Sequence Changes in a 68-Residue Minibinder Against the Copper Chaperone PCu(A)C

The target is the copper chaperone PCu(A)C from Rubrivivax, in a sequence that may be one domain of the protein.

Target sequence: MTTLKTLAATAALVMVTAASAAEPPVVRLVDGWARSSGPAETATEAYVAITADEPLRLVGARSPWAAEVQVAAPGGVLRLAAGRTTRLQPGGAALRLVGLRWQVRDGDVIPVSLVFEDAGGRRFVRHFGAVGRSPDRGLTGPTARLSAGSVPSR

Starting minibinder, the first incumbent: QIADEDKERKEMLEFFIEFVKYFIEQNPSVSSKIREEIMAILEKYRKNQIDFEEFFRELGKLFYKFMQ

Co-folded model of the target and the binder:
């Protein structure tokens, strides 16, 4: 009877409270992508380039495609300097998707939410789409190992 | 088991609703167009033309199209 109205009222109250806060920081999220997964794999990694106009911390992440998304960085937190692009990428910091609900195929778009925290301790959320792709493993044909400048080396 | 699956699906849909609301708030000029395309995908799901997994894949691709 009133359960749905109570949830709607709670959601509306939360939105009103958030609207009274100071202007949120500008955060650009570009080049979002995720490793394609095999049909039996239950985990993968996602990456994005982040640029913020003030110092921020990336403190959490979520996606409906996974049971959990972990910020894979020292201490589970990634610090962002104002005006600098911080790149999550293979071999560096990453978003680890754990408990995948289904396979990530090339060309899929995985919605990802990032939780940021500013210097005042206030938290806010930003979203991006991570495009499924096969990662470059650094493995190339034998000609790439043997010579620079051979025609197949490209 | 059925109740756990329904809870999981509800949570996934709620996440998607929040995601779409955020995107429309950032891009109000495309809001009616996005709604129209979401409704088309929902209709496919209602008619059992796609399953829940395909429904969510279609939604993700739609979002990417409008982020470009």
């Amino acid at each position: 009877m009133t359960t749905l109205k109570t949830l709607a009222a709670t959601a509306a109250l939360v939105m009103v409270t958030a609207a009274s806060a100071a202007e949120p920081p500008v955060v650009r999220l570009v080049d979002g992508w995720a490793r394609s997964s095999g049909p039996a794999e239950t985990a993968t990694e996602a990456y994005v380039a982040i640029t913020a106009d003030e110092p921020l911390r990336l403190v959490g992440a979520r996606s409906p495609w996974a049971a959990e998304v972990q910020v894979a960085a020292p201490g589970g937190v990634l610090r962002l300097a104002a005006g600098r692009t911080t790149r999550l990428q293979p071999g560096g910091a990453a978003l680890r998707l754990v408990g995948l609900r289904w396979q990530v195929r090339d060309g899929d778009v995985i919605p990802v939410s990032l939780v940021f925290e500013d210097a005042g301790g206030r938290r806010f959320v930003r979203h991006f789409g991570a495009v499924g792709r096969s990662p470059d493993r650094g493995l190339t044909g034998p000609t790439a190992r043997l010579s620079a400048g051979s025609v197949p080396s490209r | 088991q059925i109740a756990d699956e329904d809870k999981e699906r509800k949570e996934m849909l709620e996440f998607f609703i929040e995601f779409v609301k955020y995107f429309i708030e950032q891009n109000p000029s495309v809001s009616s167009k996005i709604r129209e395309e979401i409704m088309a995908i929902l209709e496919k799901y209602r008619k059992n033309q796609i399953d829940f997994e395909e429904f969510f894949r279609e939604l993700g691709k739609l979002f990417y199209k409008f982020m470009q």

No binding has been measured for anything described here: the structures and the outcomes alike are computed predictions, and whether any of these designs really binds is unknown.

Design 1. Introduce F52W, E53M and G60R together and what you get is a large predicted decline in binding. All three positions lie on the binder's helix 3. In the incumbent, Phe52 and Glu53 both rest against the target's Trp102, while Gly60 only grazes Val109. With the substitutions in place the model no longer settles on a placement it can trust, so no new contacts can be read. One plausible factor is bulk, since a long, charged arginine replaces a residue with no side chain close to the target. The three changes cannot be separated, and the starting design remains the incumbent.

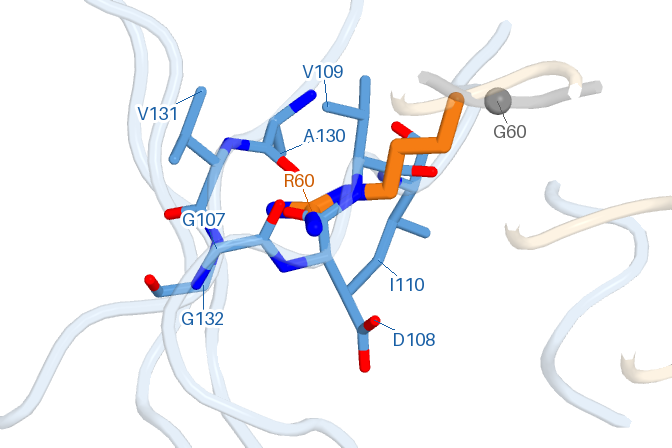
G60R, with the variant laid onto the earlier design's pose, near target residues Gly107, Asp108, Val109 and Val131; the old side chain is gray, the new one orange and the target's residues blue. In every panel, a dashed line is a polar contact in that particular model; the text follows the consensus of the predictions, so the two can differ.

Design 2. If the binder takes on F15Y, its engagement with the target will likely be preserved, with no clear change either way. Phe15, on helix 1, packs against the target's Arg62, Ser63, Pro64 and Ser113. Tyr15 keeps all four contacts and adds hydrogen bonds to the Ser113 side chain and to the backbone of Arg62 and Ser113. Elsewhere, the binder's Arg9 reaches the target's Leu4, and its Lys10 and Leu13 reach the target's Leu7. The added contacts bring no predicted gain, perhaps because the new hydroxyl must give up water to make its bonds. The incumbent stays.

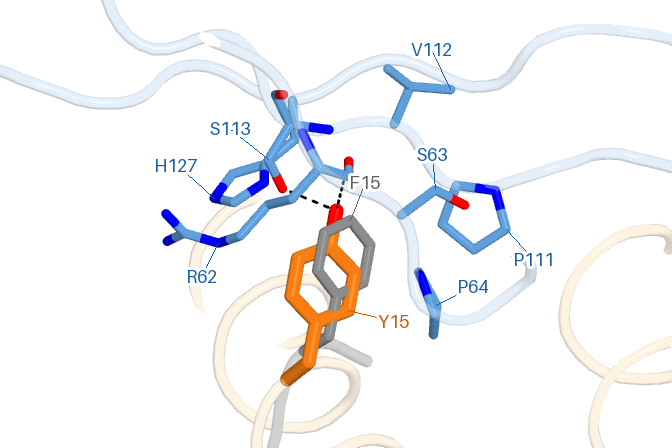
F15Y, with the old binder laid onto the new pose, beside target residues Arg62, Ser63, Pro64 and Ser113.

Design 3. F19E and R57K vs. the incumbent, predicted binding: a plain advantage to the incumbent. Phe19, on helix 1, packs on the target's Pro111 and His127. Arg57, on helix 3, does several jobs: it packs on Trp65 and Arg105, hydrogen-bonds to the backbone of Gln103 and forms a salt bridge with Asp108, all despite sitting near the like charge of Arg105. The variant has no reliable modelled pose, so the fate of these contacts is unknown. Replacing a greasy aromatic ring with a charged glutamate probably suits the Pro111 surface poorly, but the pair does not show which substitution matters more. The incumbent is unchanged.

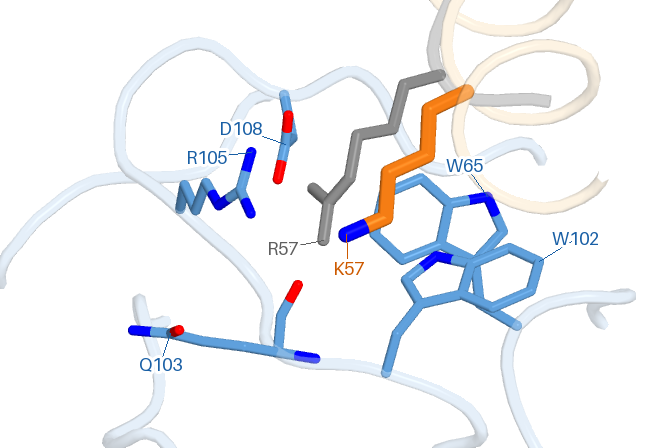
R57K, with the variant laid onto the earlier design's pose, near target residues Trp65, Gln103, Arg105 and Asp108.

Design 4. Introduce F56Y, R57D and G60V and what you get is a large predicted decline in binding. All three sit on helix 3. Phe56 packs on the target's Pro64 and Trp102, Arg57 holds its network around Trp65, Gln103, Arg105 and Asp108, and Gly60 lies lightly against Val109. The model finds no dependable pose for the variant. A likely contributor is charge: Asp57 would face the target's Asp108 with the same negative sign, where arginine had offered an opposite one. The effects of Tyr56 and Val60 remain hidden inside the combination, and the incumbent carries on.

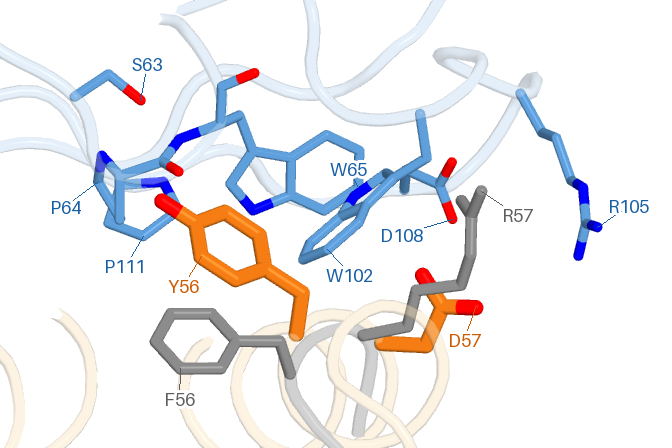
F56Y and R57D, with the variant laid onto the earlier design's pose, near target residues Pro64, Trp65, Trp102 and Asp108.

Design 5. If the binder takes on G60S and K61S, its engagement with the target will likely be preserved, at about the incumbent's level. Gly60 and Lys61 are neighbors on helix 3, and both make only light contact: Gly60 with Val109, Lys61 with Gly107, Asp108 and Val109. The binder shifts in the new model. Ser60 now packs on Trp65 and Pro111, while Ser61 keeps only a faint touch on Val109. The small serine at position 60 appears to fit, though any benefit from it could be offset by the shortened side chain next door. The incumbent is retained.

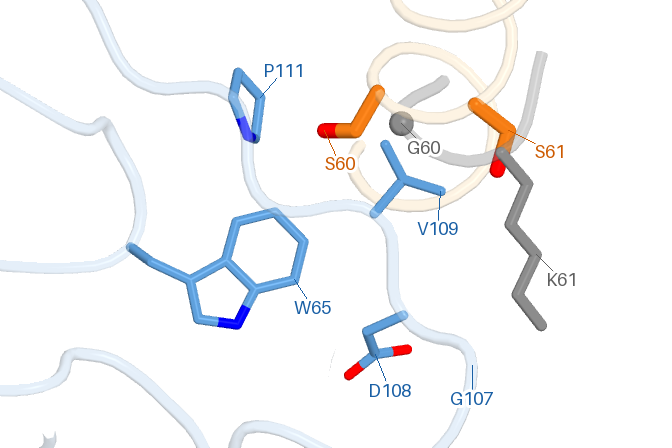
G60S and K61S beside target residues Trp65, Gly107, Asp108, Val109 and Pro111.

Design 6. E8A and R57G vs. the incumbent, predicted binding: a large advantage to the incumbent. Glu8, near the start of helix 1, packs on the target's Arg101 and pairs with it in a salt bridge. Arg57 supplies the helix 3 network that includes the salt bridge with Asp108. Alanine and glycine can form neither salt bridge, and the loss of both charged side chains is a reasonable explanation for the decline. The variant's pose is not trustworthy, however, and the two losses come together, so neither can be given its own share. The incumbent stays in place.

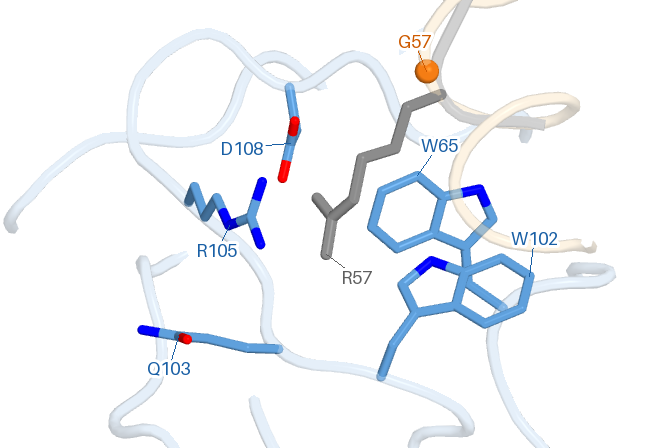
R57G, with the variant laid onto the earlier design's pose, near target residues Trp65, Gln103, Arg105 and Asp108.

Design 7. Introduce G60K and what you get is a large predicted decline in binding. This substitution stands alone, so the effect belongs to position 60. Gly60 sits on helix 3 with little more than a brush against the target's Val109, and Lys60 leaves the model without a pose to rely on. The probable reason is size: a long side chain needs space where the glycine helix surface lies close to the target. The incumbent, with Gly60, is kept.

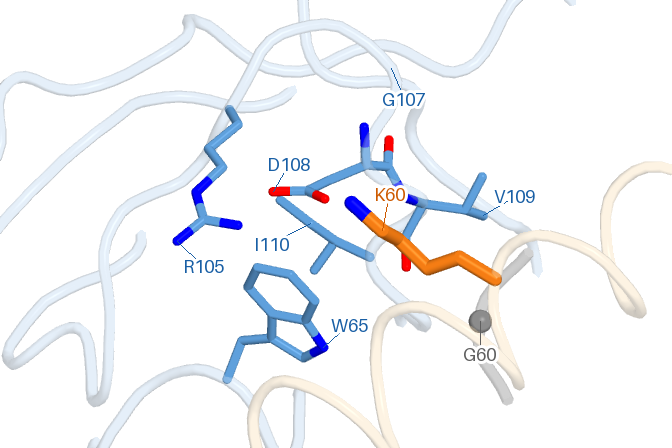
G60K, with the variant laid onto the earlier design's pose, near target residues Arg105, Asp108, Val109 and Ile110.

Design 8. If the binder takes on E8K, F15E and F56L, its engagement with the target will likely be badly impaired. Glu8 and Phe15 are on helix 1, Phe56 on helix 3. In the incumbent they meet, in turn, Arg101; the group of Arg62, Ser63, Pro64 and Ser113; and the pair Pro64 and Trp102. No confident placement emerges for the variant. Lys8 would bring a positive charge toward the positive Arg101, which is an unfavorable pairing and may account for part of the decline. The shares of Glu15 and Leu56 cannot be told apart from it. The incumbent is not replaced.

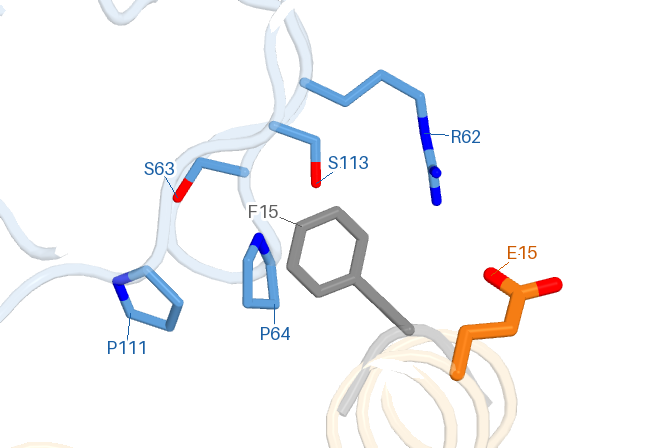
F15E, with the variant laid onto the earlier design's pose, near target residues Arg62, Ser63, Pro64 and Ser113.

Design 9. E8L and F15Q vs. the incumbent, predicted binding: a plain advantage to the variant. Both substitutions are on helix 1. Leu8 gives up the salt bridge with the target's Arg101 but still packs against it. Gln15 keeps contact with Arg62 and Pro64 and lets go of Ser63 and Ser113. The binder also shifts its position as a whole. The listed contacts are fewer, not more, so they do not explain the gain; the shift may matter more than either side chain. Credit stays with the pair. This design becomes the incumbent, carrying Leu8 and Gln15 forward.

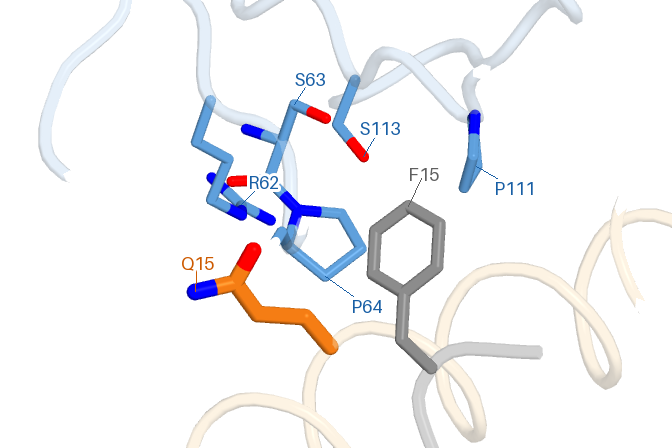
F15Q beside target residues Arg62, Ser63, Pro64 and Ser113.

Design 10. Introduce F19W and what you get is a plain predicted improvement in binding. In the new incumbent, Phe19 on helix 1 packs on the target's Pro111, His127 and Phe128. Trp19 keeps all three and adds a hydrogen bond to the backbone of Phe128. Nearby on the same helix, Phe16 comes to rest on Pro111. The larger aromatic ring system, which can also hydrogen-bond, is a sensible source of the gain, and here the substitution is isolated. The incumbent now carries Leu8, Gln15 and Trp19.

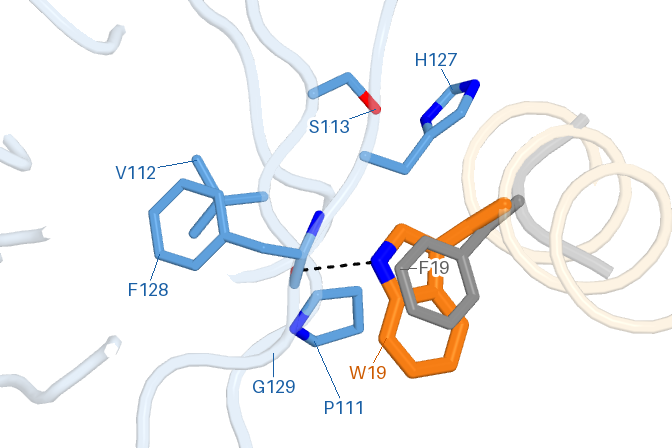
F19W beside target residues Pro111, His127, Phe128 and Gly129.

Design 11. If the binder takes on M67Q, its engagement with the target will likely be impaired, by a plain margin. Position 67 is next to the end of the chain, on helix 3. Met67 has no lasting contact with the target in the incumbent, and Gln67 has none either. The interface contacts therefore do not explain the predicted loss. Any cause would have to lie elsewhere, perhaps within the binder itself, where a polar side chain replaces a greasy one. Met67 is retained with the rest of the incumbent.

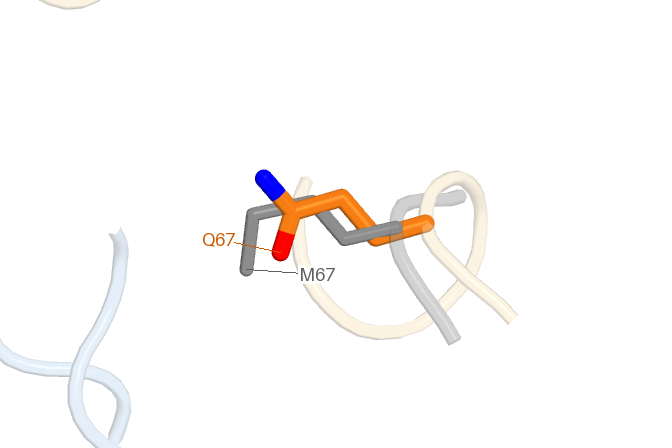
M67Q, with the old binder laid onto the new pose; no target residue is close enough to be drawn.

Design 12. R57H vs. the incumbent, predicted binding: a plain advantage to the incumbent. Arg57 still holds its full network on helix 3. His57 continues to pack on the target's Trp65 and Arg105 and hydrogen-bonds to Asp108, but the salt bridge with Asp108 and the hydrogen bond to the backbone of Gln103 are gone. Around it, Gln15 gains Arg62 and Trp19 gains Val109 and Gly129, while Phe16 loses Pro111. The gains do not make up the difference, probably because histidine is shorter and less reliably charged than arginine. The incumbent keeps Arg57.

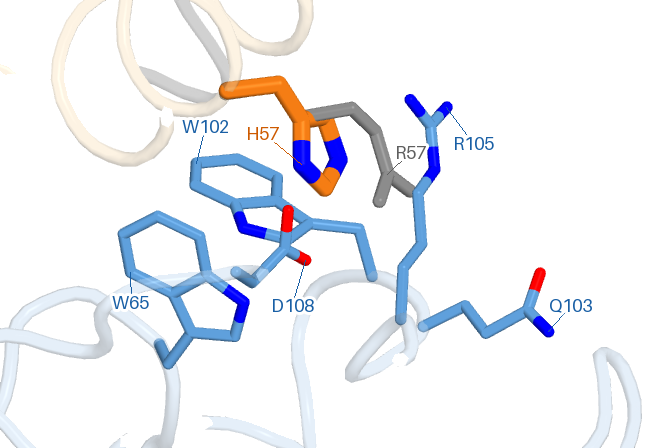
R57H, with the old binder laid onto the new pose, near target residues Trp65, Gln103, Arg105 and Asp108.

Design 13. Introduce F16V and what you get is a plain predicted decline in binding. Phe16, on helix 1, packs on the target's Pro111; the smaller Val16 makes no steady contact. The binder shifts, and contacts are traded across the interface: Gln15 gains Arg62, Trp19 gains Val109 and Phe56 gains Trp65, but Trp19 loses Phe128 and Phe52 loses Trp102. Valine's lesser reach is the likely start of the trouble. Phe16 remains in the incumbent.

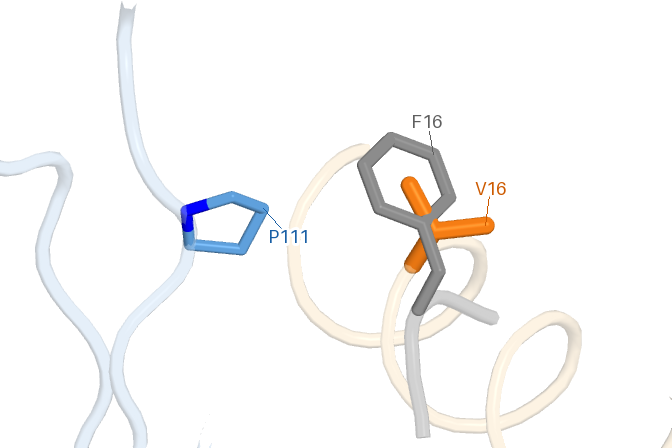
F16V beside target residue Pro111.

Design 14. If the binder takes on Q15V, its engagement with the target will likely be badly impaired. Gln15 packs on the target's Pro64, and Val15 does the same, so the local contact looks unchanged. The differences are elsewhere. Trp19 loses its hydrogen bond to the backbone of Phe128 and Phe16 loses Pro111, while Trp19 gains Gly129, Phe56 gains Trp65 and the binder's Asn48 hydrogen-bonds to the target's Lys5. The losses on helix 1 may contribute, but the contacts do not fully account for so large a drop. The incumbent keeps Gln15.

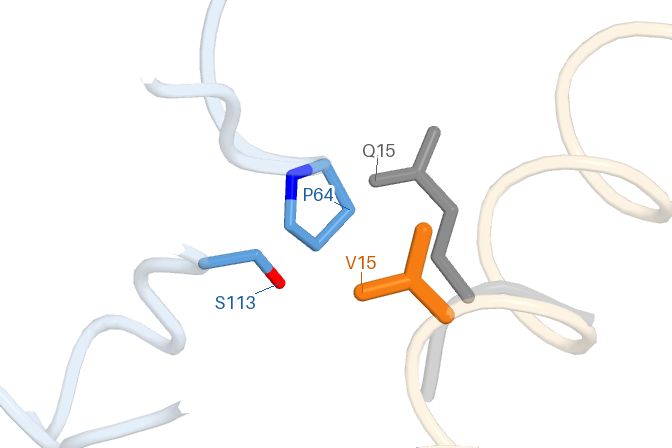
Q15V, with the old binder laid onto the new pose, near target residues Pro64 and Ser113.

Design 15. N48G, G60S and F63V vs. the incumbent, predicted binding: a plain advantage to the variant. Position 48 is in the loop before helix 3, and positions 60 and 63 are on that helix. Neither residue 48 nor residue 63 has steady contact with the target before or after. Ser60 does: where Gly60 only skims Val109, the serine packs on it and hydrogen-bonds to its backbone. Gln15 also gains Arg62, Trp19 gains Val109 and Phe56 gains Trp65. A small polar side chain seems well suited to position 60, although the three substitutions share the credit. This design is the new incumbent, with Gly48, Ser60 and Val63 added.

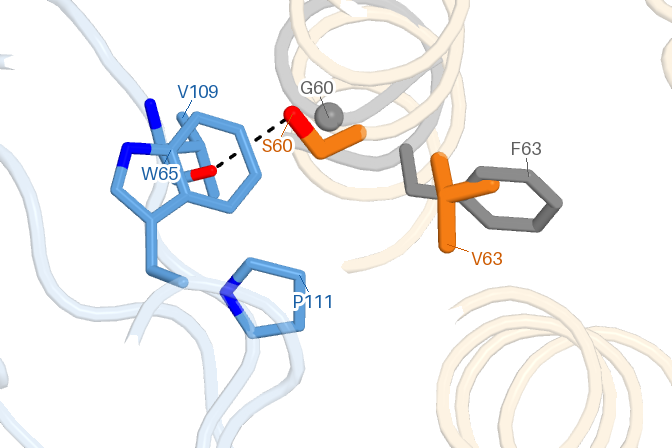
G60S and F63V, with the old binder laid onto the new pose, near target residues Trp65, Val109 and Pro111.

Design 16. Introduce A40K and R57K and what you get is a plain predicted decline in binding. Residue 40, on helix 2, is away from the target with either side chain. Lys57 keeps its packing on Trp65 and its salt bridge with Asp108, but loses the packing on Arg105 and the hydrogen bond to the backbone of Gln103. Ser60 also loses its hydrogen bond to the backbone of Val109. Lysine preserves the charge but has fewer hydrogen-bonding groups than arginine, which may be why it holds fewer partners. A share for Lys40 cannot be excluded. The incumbent stands.

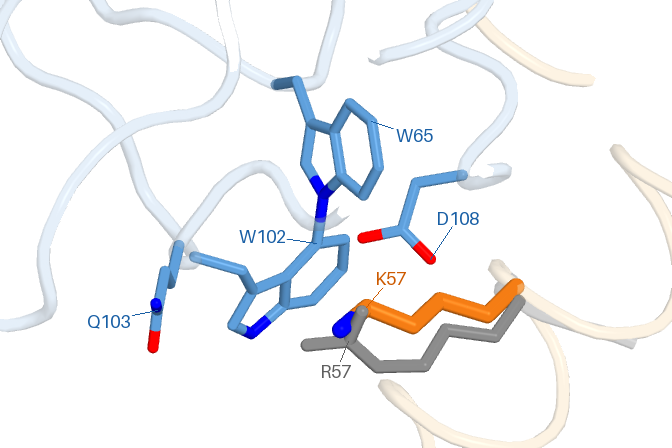
R57K, with the old binder laid onto the new pose, near target residues Trp65, Gln103 and Asp108.

Design 17. If the binder takes on F52I, its engagement with the target will likely be badly impaired. Phe52, on helix 3, packs on the target's Trp102, and Ile52 has no steady contact at all. Phe56, one turn further along, loses Pro64, while Phe23 on helix 1 gains Phe128. Isoleucine is also greasy, so the likely shortfall is the flat aromatic ring that phenylalanine offers to a tryptophan. The incumbent is kept.

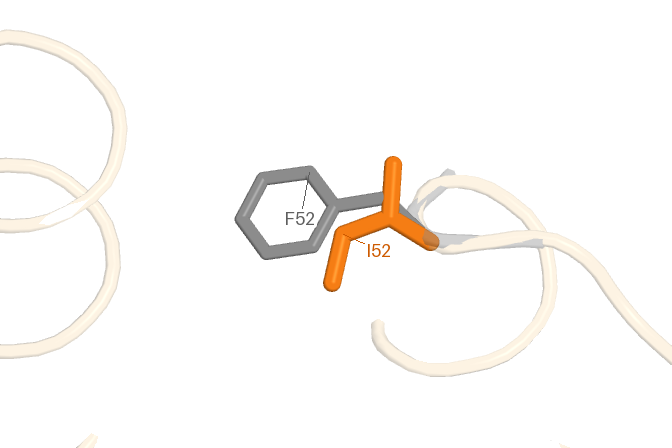
F52I, with the old binder laid onto the new pose; no target residue is close enough to be drawn.

The overall best is design 15, which differs from the starting minibinder by E8L, F15Q, F19W, N48G, G60S and F63V. It is predicted to bind far better than the start, and its modelled interface is confident.

Final sequence: QIADEDKLRKEMLEQFIEWVKYFIEQNPSVSSKIREEIMAILEKYRKGQIDFEEFFRELSKLVYKFMQ

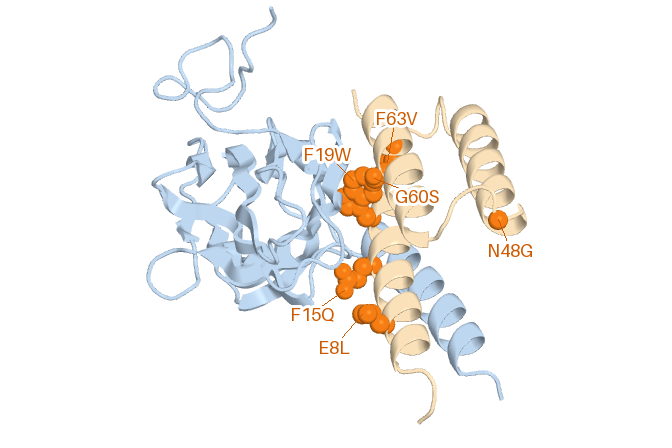
The whole final complex, with the target in pale blue, the binder in pale orange and the side chains that differ from the start as orange spheres.

What this target wants from a binder

The predictions favor a two-helix grip. On helix 1, position 19 calls for a large aromatic residue against Pro111, His127 and Phe128; tryptophan, tested alone, improves on phenylalanine. Position 16 also favors phenylalanine over valine beside Pro111. Position 15 is subtler: tyrosine matches phenylalanine, glutamine appears in a better design alongside Leu8, and valine in place of that glutamine is strongly disfavored. At position 8, leucine is accepted against Arg101 despite the lost salt bridge, though only in that same pair.

On helix 3, phenylalanine at position 52 is favored against Trp102, and isoleucine is a poor substitute. Phe56 packs on Pro64, Trp65 and Trp102; its replacements fare badly, but only in combinations. Position 57 favors arginine, which joins Trp65, Gln103, Arg105 and Asp108. Histidine alone falls short, and every combination that removes this arginine also does worse. Position 60 needs something small: serine is tolerated or appears in a better design, lysine alone is strongly disfavored, and arginine and valine occur only in combinations that fail.

Met12, Glu18, Tyr22 and Tyr64 also touch the target in the final model, but they are never varied, so their importance is untested. Positions away from the interface still deserve care, as M67Q shows. The main things to avoid are bulk at position 60, loss of the arginine at position 57, and loss of the aromatic rings at positions 16 and 52.